The target is SsrA-binding protein from a Magnetococcales bacterium.

Target sequence: MAKKKKKPENSITENRKARFNYEIIDTYEAGIMLIGSEVKALREGKGNLDDCYGVFKDDELYLMNSYIGEYSHASVLPHEDRRTRKLLLHKRELAELKMAREREGLTLIPLRLYWKSGKVKVALGVCKGKKKHDKRDTQKDRDWQRSRHRILKQGV

Starting minibinder: SEEERIRRHFREIYDIIKEKIGKLSDAQLKNLFRRLMRAFVKDNDLDGITEESIENILRAVMQAKAFGPETLDFESLYHVFKMQ

Structure prediction before any mutation:
């Protein structure tokens, strides 16, 4: 209660399914580089994080596949809805996230977009998939092996 | 378990696509991905995965390819699949 009591109207969107599917190891607050039409679209509530993730390229962190819908005045300067967007964090935080990302089974998943001091922020989760191993359906394995082999042999 | 089988089969698709990403044209890569995913969906009885779902995952693959193919990792693509 005390840690998460401030659930403000500043929230833009939440990735509720991520919390269900993953163990959240840690959370970071990141800035996000947006175009003006994207900021306006987020004020209209047109954000979605359901299937987006963070990646590193050239020691910078980027948010892939994040959805920001078209702003209602699209003729002004339209943006790509799933444009790759740079995340802004302190150098120390980037180093920590890079190390966490290199560990097997961890993925960087945005949990929430929200307003802070007039700017859009991302709650970025370091997430671990939950796995339990066991017996398998031998027939489905055989079916898939045959399908895969056939597809690869055909080329194309 | 069923989830582990599905994850294992999806990893095979990922490995194939990752290996082919610099070798095939975009059209060839898309067609290969679609064929693998359709078979995967059928062979694992994934009723909730539609053609639209497959195109959404493919869009993520092509976006990662364009941004930098080295940025496409299994856990991220599996996340995209799971959220369908």

Every structure and outcome here is a computed prediction, unconfirmed by experiment.

In round one, the binder's fourth helix gets the replacement H79F, and the design ranks better. The histidine hydrogen-bonds to target Y22 and the backbone of C52. Phenylalanine gives up those bonds, stays against target Y22 and I109, and also reaches D51, Y53 and T107. This largely aromatic and aliphatic patch seems to value a well-fitted nonpolar ring over hydrogen bonds. We keep F79.

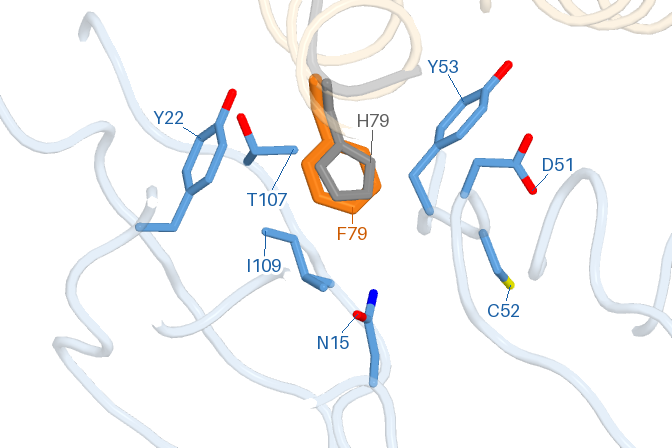
H79F near target Y22, Y53 and I109, with the old side chain gray, the new one orange and target residues blue. Each close-up shows one of several predicted models, with close polar atoms joined by dashes; a bond that most other predictions lack is treated as absent in the text.

Round two combines K20F, R35I and S76D, and scores above the best design so far. Binder D76 still lies against target Y53 and adds a salt bridge to R101. Binder I35 keeps contact with target I151 but loses arginine's hydrogen bond to the G155 backbone, while position 20 has no stable contact either way. The new charge pair is a plausible cause, though we can't separate the replacements. All three carry forward.

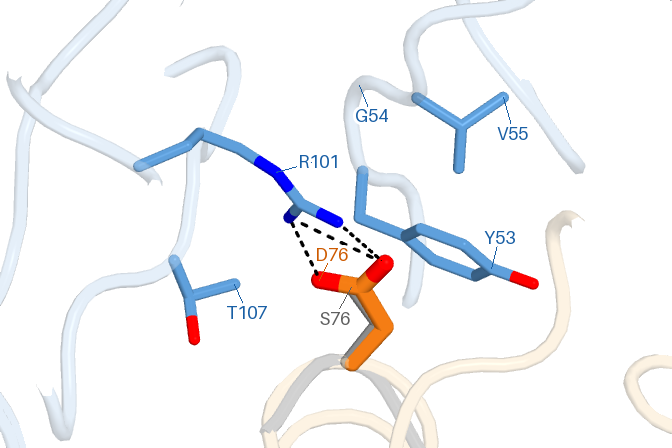
S76D with target Y53, R101 and T107.

Round three tries S1N, I16F and V80H, which together rank far worse. Beforehand, binder S1 touches target D134, binder I16 rests on target R148 and L152, and binder V80 meets target Y53. Afterward, the binder can't be placed reliably. Rings might crowd the spaces at 16 or 80, but there are no new contacts to check that against.

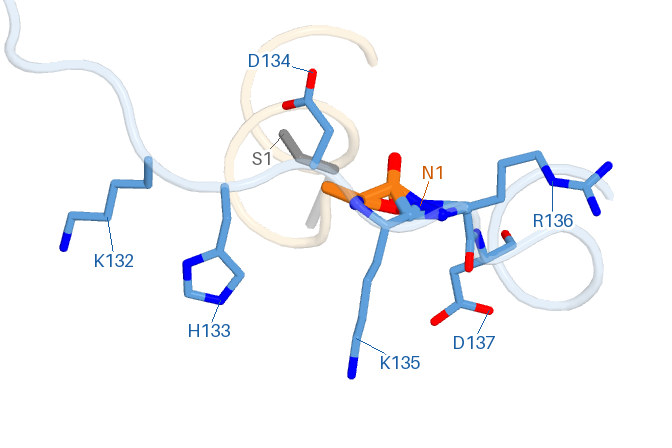
S1N beside target H133, D134 and K135.

With D73Q and E75L, round four is strongly disfavored by the calculation. Binder D73, in a loop, only grazes target R101, and binder E75 in helix four lies against target G105. The variant has no dependable placement. Removing negative charge near an arginine could matter, but such modest contacts hardly explain so large a drop.

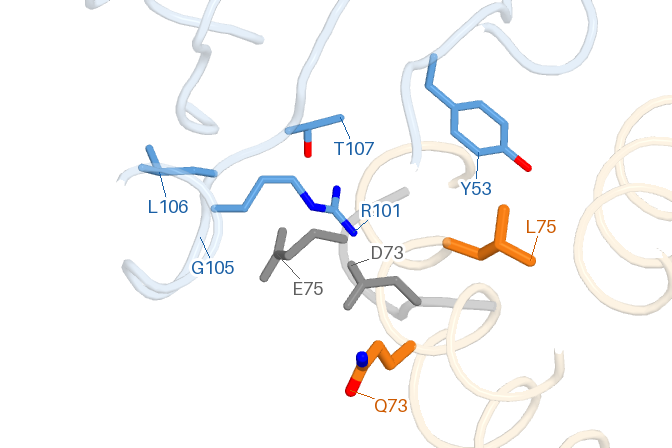
E75L and D73Q, laid onto the earlier design's pose, near target R101 and G105.

Round five makes F67L and G68I, where helix three ends, and scores far below the best design so far. Binder F67 spreads across target V55, K57, Y62, M64 and T84, with a backbone hydrogen bond to K57. Leucine retains only the contacts with K57 and M64, and the new I68 also leans on target K57. Losing the broad ring probably hurts, though replacing a flexible glycine could also strain the loop.

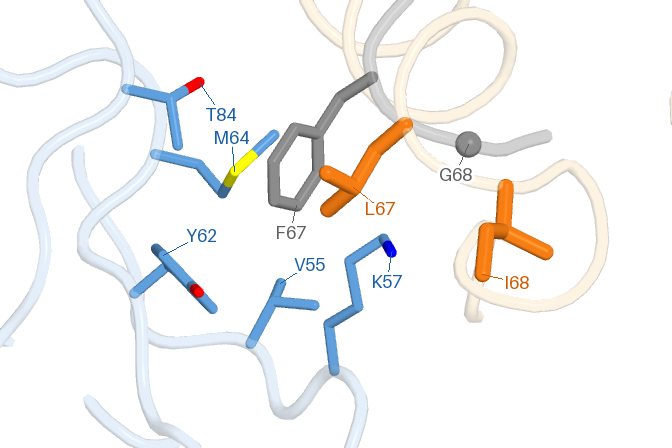
F67L and G68I against target V55, K57, Y62, M64 and T84.

In round six, E12D and D45E leave the ranking about the same. The shorter acid at binder position 12 still hydrogen-bonds to target W144 and Q145 and pairs with R148. The longer acid at 45 still pairs with target K140. Both sites appear to tolerate a change of length when the charge is preserved. Neither replacement is kept.

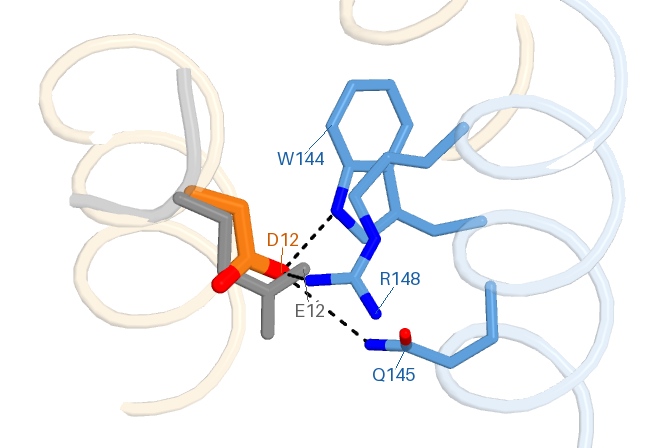
E12D with target W144, Q145 and R148.

Round seven, R5L with Q28D, scores about level with the best design so far. In helix one, binder R5 forms a salt bridge with target D137 but sits near the positive K140. Leucine removes both the attraction and the repulsion, which may cancel, and binder E2 now pairs with that lysine. Position 28 makes no lasting contact either way. We set both aside.

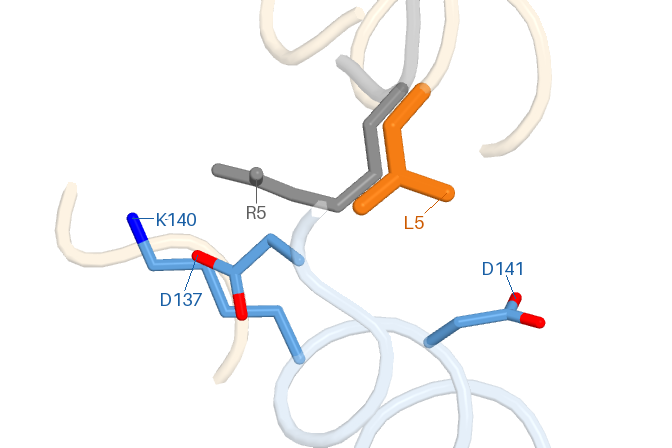
R5L facing target D137, K140 and D141.

Round eight brings I35R and M83A, a pair predicted to impair binding. Binder M83 contacts target K17, A18, Y22 and D51, whereas alanine reaches only D51. The restored R35 adds hydrogen bonds to target Q154 and the backbones of I151 and G155. Losing methionine's long, flexible side chain is a reasonable explanation, but the arginine may share the blame.

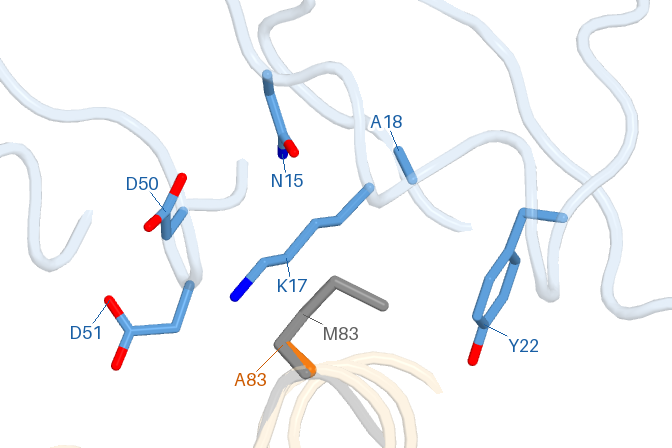
M83A among target K17, A18, Y22 and D51.

For round nine we have E12D and F79H, and the design ranks worse. Binder D12 preserves the glutamate's polar contacts. Histidine at 79 regains its hydrogen bonds but loses touch with target D51 and T107. Since this reverses round one, and E12D was part of a neutral pair in round six, position 79 is the likelier cause.

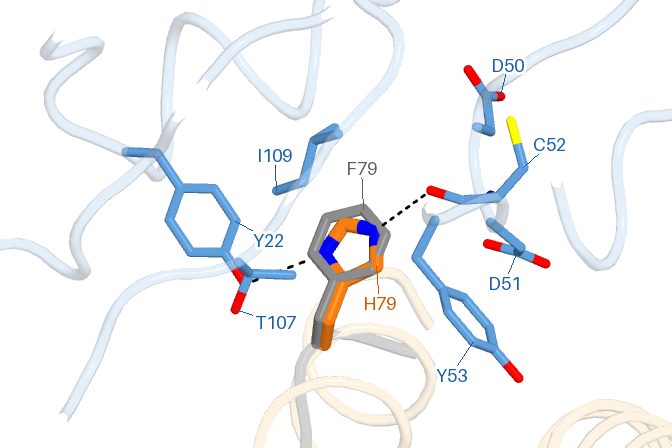
F79H with target Y22, C52, Y53 and T107.

Round ten puts L36A and A39E into helix two, and the calculation favors the result. Binder position 36 still touches target I151 despite shrinking. Position 39 leaves target W144 for I151, a hydrogen bond with S147 and a salt bridge with R150. An acid seems well suited to this arginine-rich target helix, though the smaller residue at 36 may also help the helices settle together. Both replacements stay.

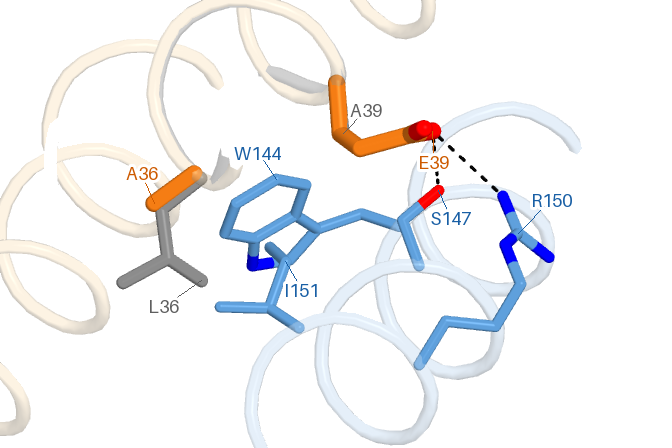
A39E and L36A along target W144, S147, R150 and I151.

Round eleven introduces R5W, D45P and F67P, and is predicted to impair binding severely. No trustworthy arrangement of the complex emerges. The replacements remove the charges that paired with target D137 and K140, along with the ring that covered the patch around Y62 and M64. Proline also restricts the backbone and can disrupt a helix, so several causes are possible.

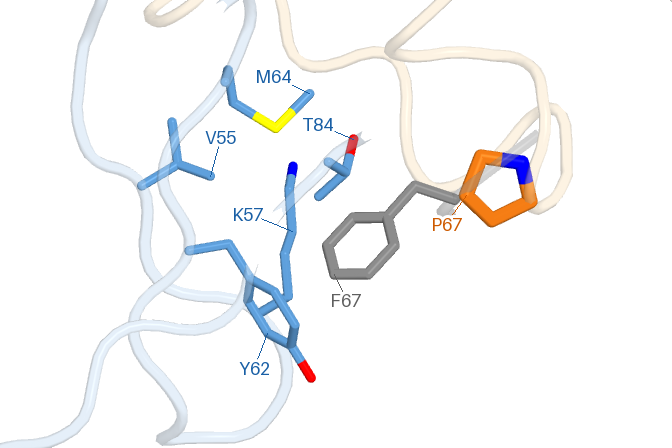
F67P near target K57, Y62 and M64.

In round twelve, S1E alone ranks better. The serine touches target D134 and makes a backbone hydrogen bond with K135, while glutamate has no persistent contact, so its own contacts don't explain the gain. Elsewhere, binder R7 and R11 gain salt bridges to target D134 and binder I16 regains target R148, as bonds to target D137 and D141 disappear. The benefit may come from helix one settling differently. We carry E1 forward.

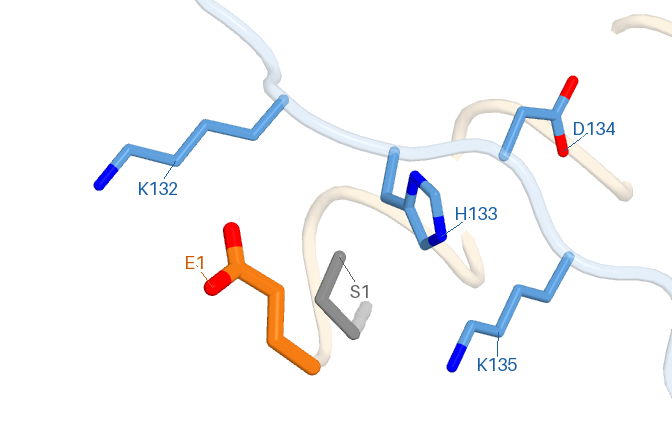
S1E beside target K132, H133, D134 and K135.

Round thirteen pairs E12D with I35R and scores below the best design so far. Binder D12 gains hydrogen bonds to target W144 and Q145, and binder R35 gains them to target I151, Q154 and G155. However, the salt bridges to target D134 vanish, as does binder I16's contact with target R148. Apparently the new hydrogen bonds don't make up for what is lost elsewhere.

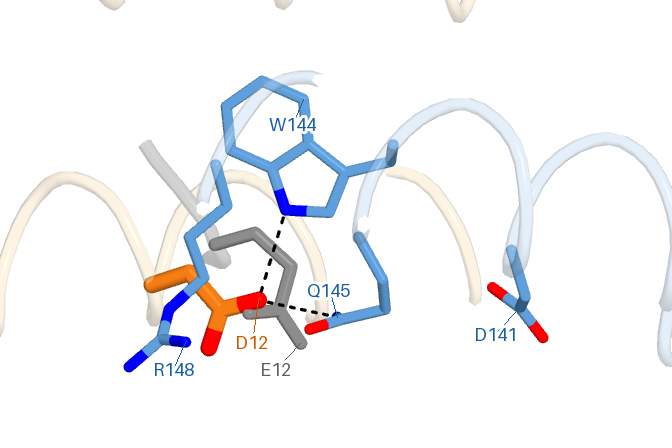
E12D near target D141, W144, Q145 and R148.

Round fourteen tests F79S, which the calculation disfavors. Serine touches only target Y22, giving up the ring's contacts with D51, Y53, T107 and I109. Binder D76 picks up a hydrogen bond to target T107, evidently too little to compensate. Both serine and histidine trail phenylalanine, suggesting that this site prefers a large nonpolar side chain.

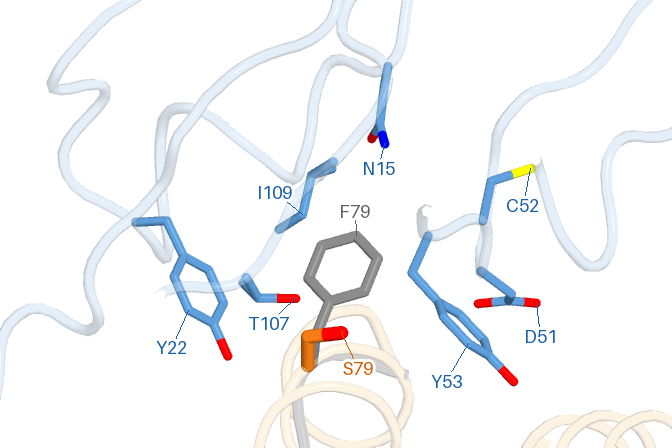
F79S amid target Y22, Y53, T107 and I109.

With L24Y and N31F, round fifteen ranks worse. These binder positions trade roles at the target's C-terminus: 24 goes from touching V156 to hydrogen-bonding with the G155 backbone, and 31 does the reverse. That exchange explains little, but the salt bridges to target D134 are lost again, which may matter more.

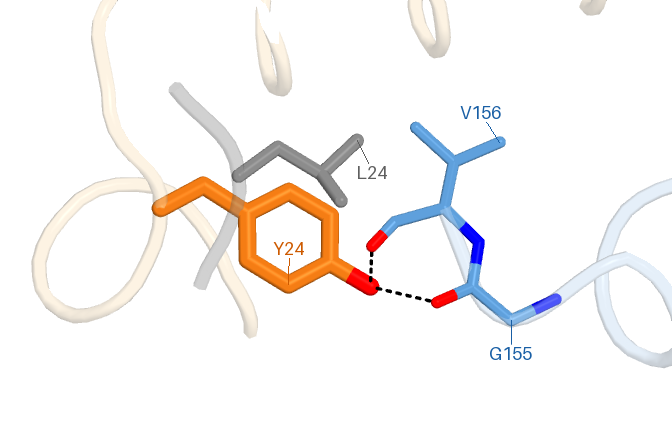
L24Y next to target G155 and V156.

Round sixteen makes the replacement R7D, and predicted binding is essentially unchanged. Aspartate finds no regular partner, and the salt bridges from binder positions 7 and 11 to target D134 both go. That should make us cautious about rounds twelve, thirteen and fifteen: those bridges alone are unlikely to explain the outcomes. R7 stays in place.

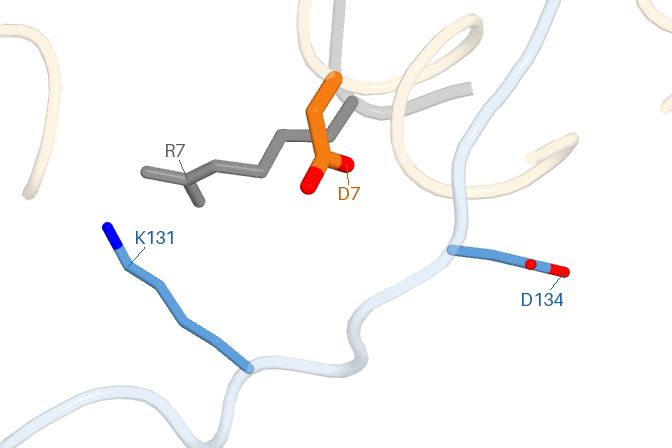
R7D with target K131 and D134.

In round seventeen, E39L and A60V score below the best design so far. Binder E39 by now only rests against target I151; leucine keeps that contact and adds S147. Binder V60 presses on target Y53 and N65, where alanine just brushed Y53. Helix one also loses contacts with target D134 and R148 while gaining others. Lost negative charge or crowding at 60 could be responsible, but the contacts don't settle it.

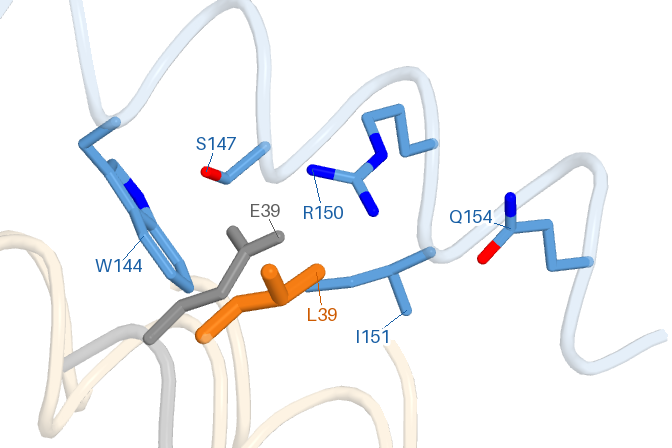
E39L alongside target S147, R150 and I151.

The best design overall is therefore the one from round twelve. It carries S1E, K20F, R35I, L36A, A39E, S76D and H79F, ranks far better than the start, and has a confidently predicted interface.

Final sequence: EEEERIRRHFREIYDIIKEFIGKLSDAQLKNLFRIAMREFVKDNDLDGITEESIENILRAVMQAKAFGPETLDFEDLYFVFKMQ

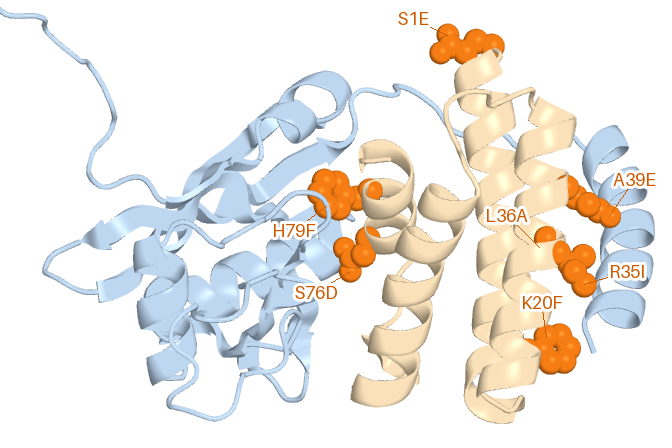
The final complex, with the target pale blue, the binder pale orange and side chains that differ from the start as orange spheres.

So what does this target want from a binder? The predictions most clearly favor phenylalanine at binder position 79, against target Y22, Y53, T107 and I109. They also favor designs that keep an aromatic ring at 67, over target V55, Y62 and M64, with glycine next to it, and a long methionine at 83, reaching target K17, A18 and Y22. The evidence for those positions comes from combined replacements.

Around these contacts, the favored designs have an acid at binder position 76, paired with target R101. Along the target's C-terminal helix, they offer isoleucine at 16 and 35, alanine at 36 and glutamate at 39, although none was tested alone. Glutamate at binder position 1 is favored in its own right, apparently indirectly, while the tested changes at 5, 7 and 45 in the neutral rounds suggest room for variation there.

The predictions argue against small or polar residues at 79. They also disfavor the combinations that remove the ring at 67, introduce prolines, strip the acids from 73 and 75, return arginine to 35, or add rings at 16 and 80 or at 24 and 31. Overall, they reward covering the target's nonpolar patches more consistently than adding hydrogen bonds.